# A minibinder on the helices of a lytic transglycosylase

The surface this binder covered belongs to membrane-bound lytic murein transglycosylase B from Alphaproteobacteria. It is largely helical, with a hydrophobic stretch running through the target's Y172, I176, L179, I183 and L184. The target's L84, T87 and Y166 extend the patch, and charged residues such as R99, D181 and E186 border it.

Target sequence: MRPVFPSLAALAWRAPRRKAYWETELINALRIVERGWSTPEEMRGSWAGAMGHTQWMPEVWLNVGFDYDGDGRVSPFGKPDDALGSTARYLVNRGKYHRNEHWGYEVVGSSRAKGNLSYAQWVAAGVKRADGKPFPRPHDMAKLWTPVDGGPSFLIGPNFFAVRSYNPSMNYALAIVHLGDRILSEPAFRHPFPGSERALTLAEIQEVQTRLTRAGFNTGGTDGRVGNDTMKAVKDFQTKVGLPADGYAGLTVLARLRSM

The starting design had 92 residues in four helices, with the third supplying much of the interface.

Starting sequence: SSNEEVRRRLRRLVRRFIRRIGKADSSEAIRREAERFLRKFAKIAREAGPESRERVRMFLIIAMIAALLAMGGDDDEDAFQQVMRQFLRRLR

All structures here were computed, and whether a mutation raised, lowered or preserved binding was also judged by computation, not measurement. Mutations always refer to the binder. Each candidate was built on the best design so far, the baseline, and compared with it.

## Around the target's Y68, Y166 and Y172

The first candidate combined R to K at position 11 with L to F at position 69. The modelled interface was plausibly as stable as before. The binder's K11 still lay against the target's Y68, but traded arginine's backbone hydrogen bond there for a salt bridge with D81. The larger F69 kept the contact with the target's Y166 and reached T54 and Q55. The pose shifted with no net benefit, and the baseline stood.

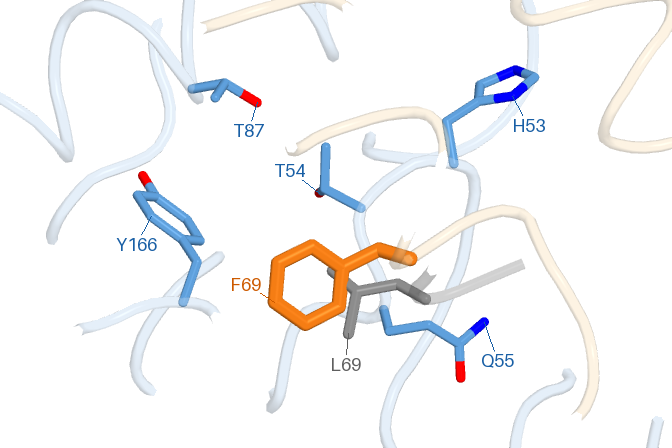
L to F at position 69 near the target's T54, Q55 and Y166, with the old side chain gray, the new one orange and target residues blue. Dashes in these pictures mark polar contacts in a single prediction; only those that persist from model to model count as bonds in the text.

Next came E to T at position 77. In a word, the prediction was neutral. The binder's E77 had hydrogen-bonded through its backbone to the target's Y172. In the shifted pose, threonine had no lasting contact, suggesting that this bond was dispensable.

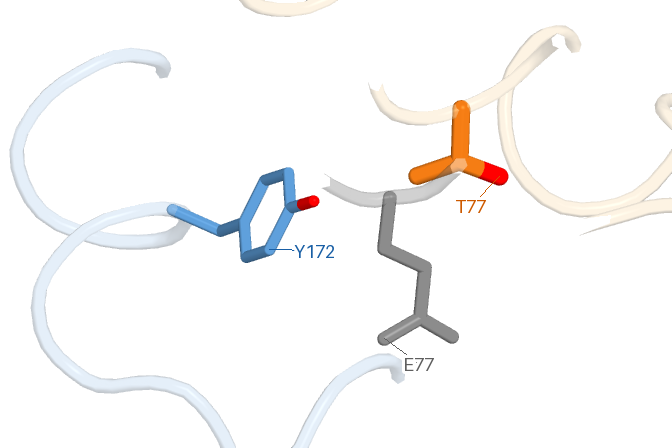
E to T at position 77, with the target's Y172.

## Along the target's helix from L179 to L184

The candidate with R to Y at position 57 was a weaker predicted binder than the baseline. Arginine had rested against the target's G180 and L184 and formed a salt bridge with D181. Tyrosine kept G180 and hydrogen-bonded to D181, but gave up the charge pairing and the L184 contact. As the pose moved, the binder's R53 also lost its hydrogen bond to L184's backbone. A neutral ring was probably a poor substitute for a flexible cation here.

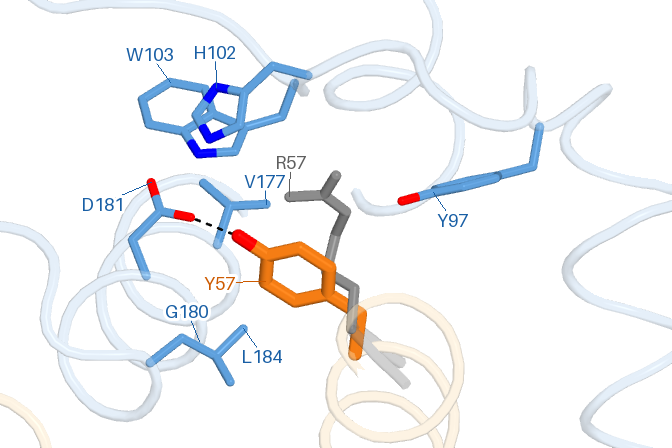
R to Y at position 57, near the target's G180, D181 and L184.

The mutation F to M at position 41 was neutral for predicted affinity. Both side chains nestled against the target's I183, so a flexible hydrophobic residue seemed to serve as well as an aromatic one.

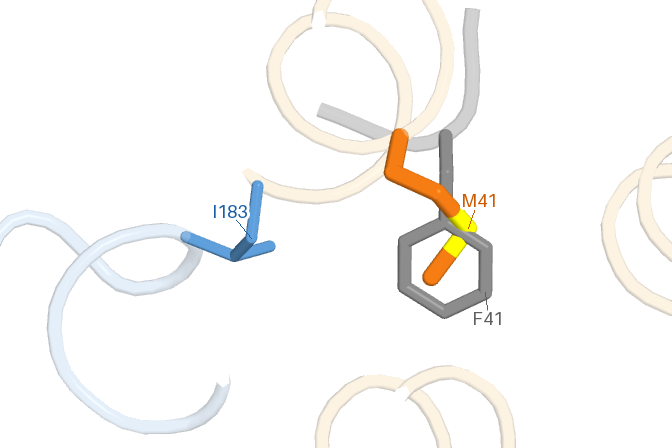
F to M at position 41, with the target's I183.

With R to D at position 32 and F to W at position 87, the design was expected to bind as before. The binder's R32 had only grazed the target's R225, and aspartate made no consistent contact. Its F87 had packed against the target's L179 and I183, whereas tryptophan merely brushed L179. In the altered pose, the binder's L91 picked up I183, perhaps compensating.

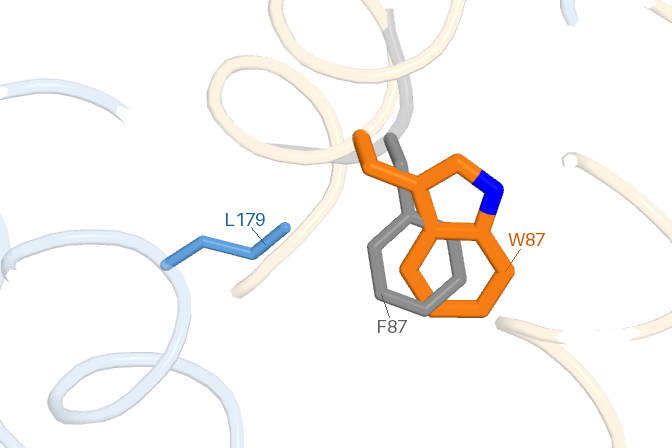
F to W at position 87 beside the target's L179, with the old binder overlaid on the new pose.

Another candidate paired A to S at position 42 with E to A at position 77. It was computed to bind about as strongly as the baseline. Serine, like alanine, just skimmed the target's I183. Position 77 again let go of the target's Y172 without an evident cost.

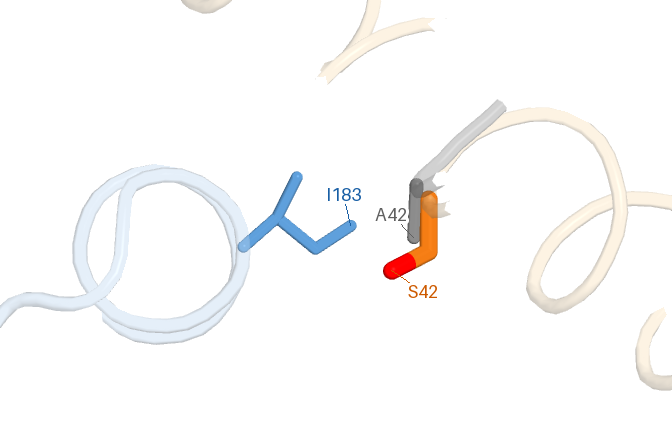
A to S at position 42, with the target's I183.

After L to V at position 60, the predicted interface was plausibly as stable as before. Leucine had sat against the target's L179 and I183, while the shorter valine only grazed G180 and I183. The contacts do not explain why this loss was tolerated.

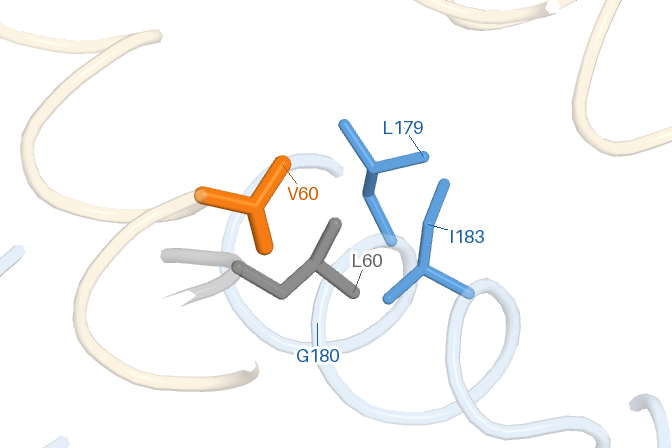
L to V at position 60, near the target's L179, G180 and I183.

For R to K at position 92, the computed verdict was neutral. Either positive side chain at the binder's tip made only glancing contact with the target's R182, so little was at stake.

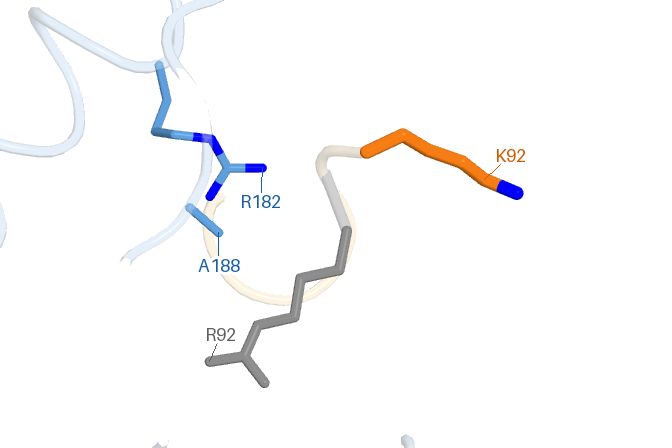
R to K at position 92, near the target's R182 and A188.

The candidate carrying A to H at position 45 and L to Q at position 88 was a far weaker predicted binder. The binder's A45 had lightly touched the target's I183, and its L88 had packed against H178, L179 and R182. The variant could not be placed reliably on the target, so its contacts are unknown. Histidine may have crowded the interface, or polar glutamine may have suited the patch poorly, but the effects cannot be separated.

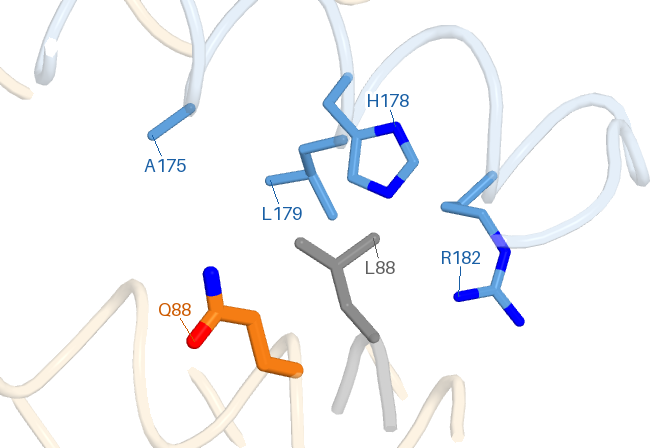
L to Q at position 88, with the target's A175, H178, L179 and R182.

## The binder's third helix

The mutation I to L at position 65 enhanced predicted affinity. Isoleucine had touched the target's T87, V163 and Y166. In a shifted pose, leucine retained Y166 and reached L91 and I176, while the binder's L69 gained the target's A83. Leucine branches farther from the backbone and favors helices more, which may have let it settle better among these hydrophobic residues. This candidate became the baseline.

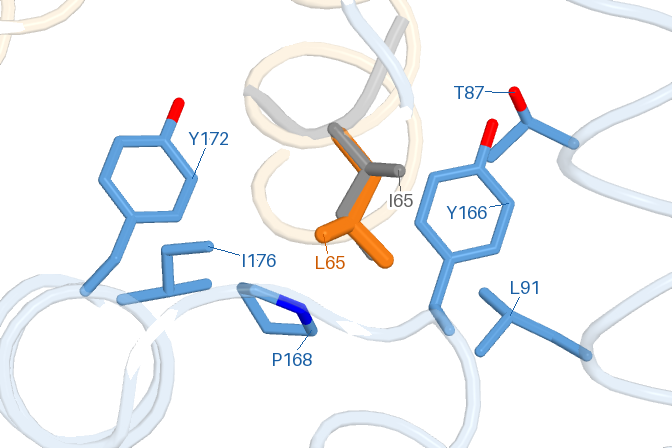
I to L at position 65 among the target's T87, L91, Y166 and I176, with the old binder overlaid on the new pose.

On that background, R to Y at position 57 was tried again. The design was now predicted to bind much less readily. Tyrosine packed against the target's Y97, V177 and G180, but once more replaced the D181 salt bridge with a hydrogen bond and left L184. The pose moved, the binder's R53 again lost its backbone partner, and its V14 and I18 came away from the target's L84. The ring's extra packing apparently could not offset these losses, even with R53 now pairing with D181.

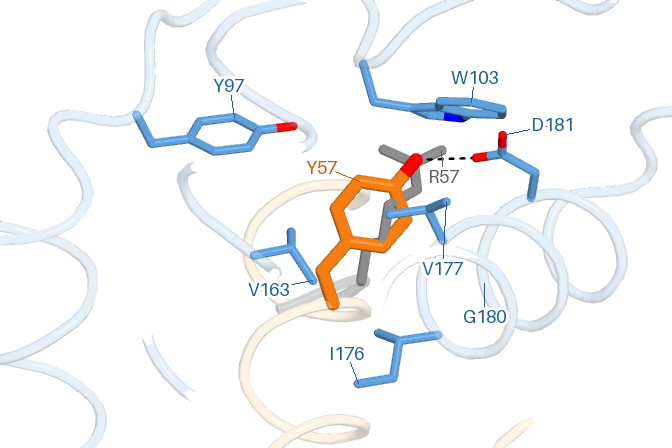
R to Y at position 57 near the target's Y97, V177, G180 and D181, with the old binder overlaid on the new pose.

The next candidate joined E to D at position 54 with A to S at position 70. It was predicted to bind more strongly than the baseline. Glutamate had only brushed the target's E101 and H102. The shorter aspartate lay against R99 and N100, forming a salt bridge with the first and a hydrogen bond to the second's backbone. Position 70 had no stable target contact before or after. Aspartate offers the more visible explanation, but neither mutation was tested alone. Both entered the baseline.

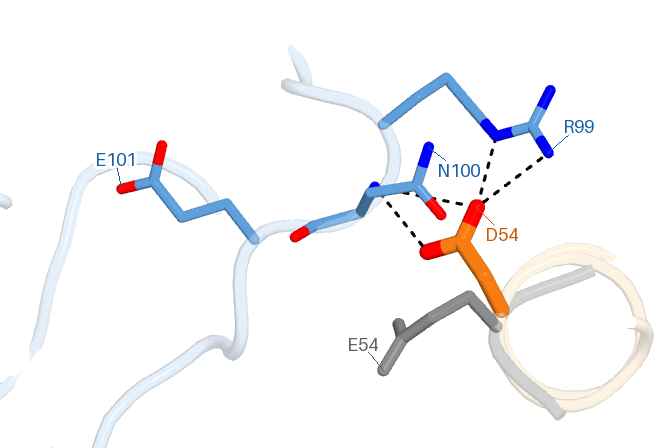
E to D at position 54 near the target's R99, N100 and E101, with the old binder overlaid on the new pose.

## The flanking helices

With R to V at position 15 and L to G at position 88, the modelled interface was plausibly as stable as before. The binder's R15 had leaned on the target's K79 and hydrogen-bonded to its backbone, while valine only skimmed D67, Y68 and L84. Glycine gave up leucine's packing against the target's H178, L179 and R182 but kept the backbone hydrogen bond to R182. The binder's R46 gained a hydrogen bond to R182's backbone, possibly compensating. Leucine at 88 was therefore not essential in this setting.

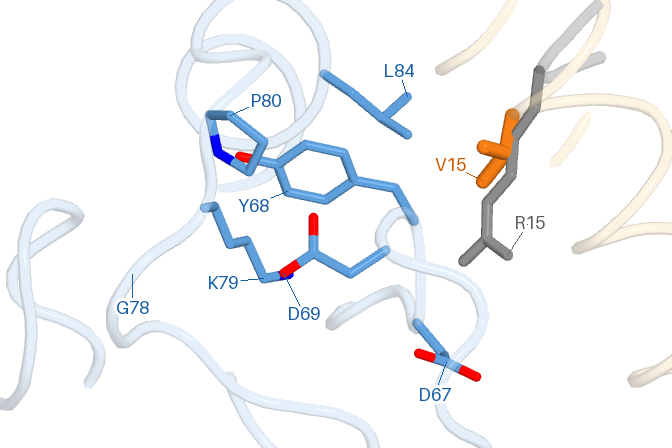
R to V at position 15, near the target's D67, Y68, K79 and L84.

The prediction for A to L at position 42 was, in a word, neutral. In this baseline, alanine already sat against the target's I183. Leucine reached no new partner, and the binder's L38 lost contact with the target's L179.

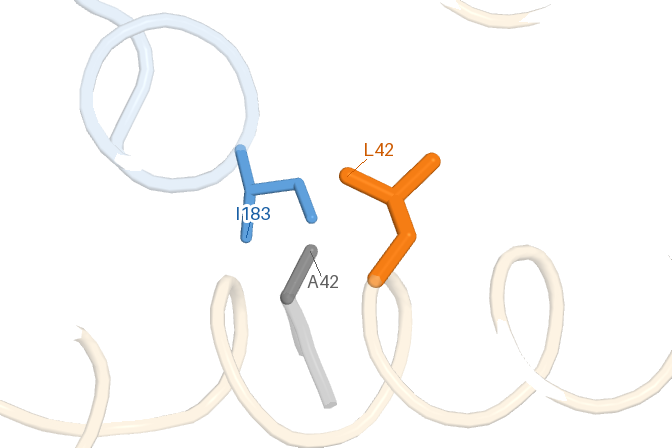
A to L at position 42, with the target's I183.

The candidate with R to K at position 11 and L to M at position 91 was an equally effective predicted binder. Lysine dropped arginine's contact with the target's D69. Methionine preserved the packing and backbone hydrogen bond with the target's R182 and added I183. The small loss and gain may have balanced.

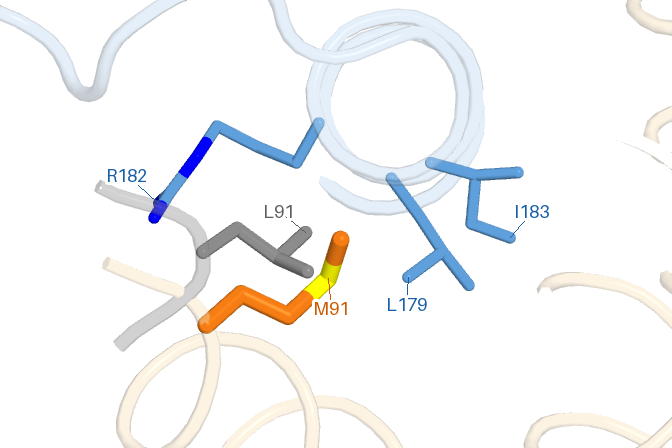
L to M at position 91, near the target's L179, R182 and I183.

## Around the target's Y97, V163 and I176

Combining E to S at position 28 with I to F at position 61 sharply reduced predicted affinity. The binder's E28 had only grazed the target's G227 and N228, and serine had no regular partner. Its I61 had fitted among the target's L91, Y97, V163 and I176. Phenylalanine exchanged L91 for V177, the pose shifted, and the binder's L65 and A66 lost the target's T87 and L84, respectively. An oversized ring displacing the helix is a plausible cause, though the pairing leaves that unproven.

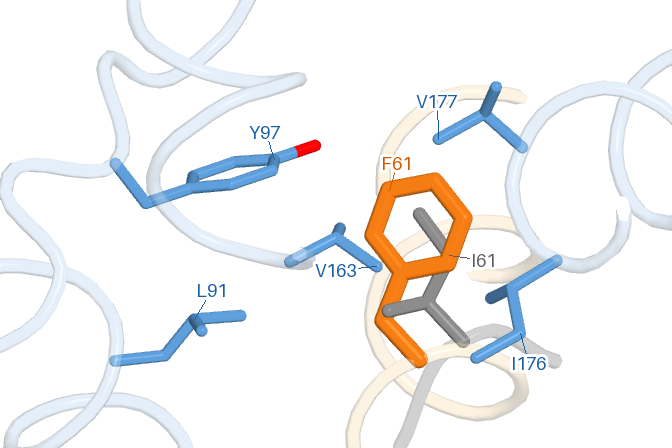
I to F at position 61, among the target's L91, Y97, V163, I176 and V177.

## The whole interface

The best design carried I to L at position 65, E to D at position 54 and A to S at position 70. It was predicted to bind far better than the start, with a confidently modelled interface.

Final sequence: SSNEEVRRRLRRLVRRFIRRIGKADSSEAIRREAERFLRKFAKIAREAGPESRDRVRMFLIIAMLAALLSMGGDDDEDAFQQVMRQFLRRLR

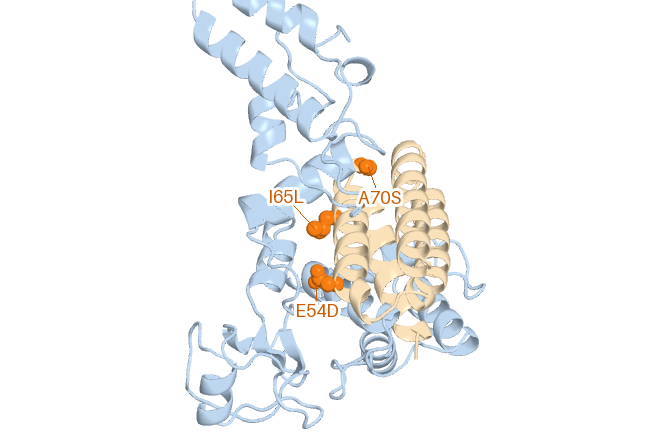
The final complex, with the target pale blue, the binder pale orange and side chains that differ from the start as orange spheres.

The predictions favor a binder whose third helix carries the interface, with aliphatic side chains at the center: isoleucine at 61 and leucine at 65, against the target's V163, I176 and their neighbors. At the border, they favor arginine at 57 for the target's D181 and probably aspartate at 54 for its R99 and N100, with the binder's R53 holding L184 and E186.

Binder positions 41, 60, 87 and 91, facing the target's helix from L179 to I183, accepted other hydrophobic residues, and positions 11, 77 and 92 were also forgiving. The predictions argue against tyrosine at 57, histidine at 45 combined with glutamine at 88, and phenylalanine at 61, at least alongside serine at 28.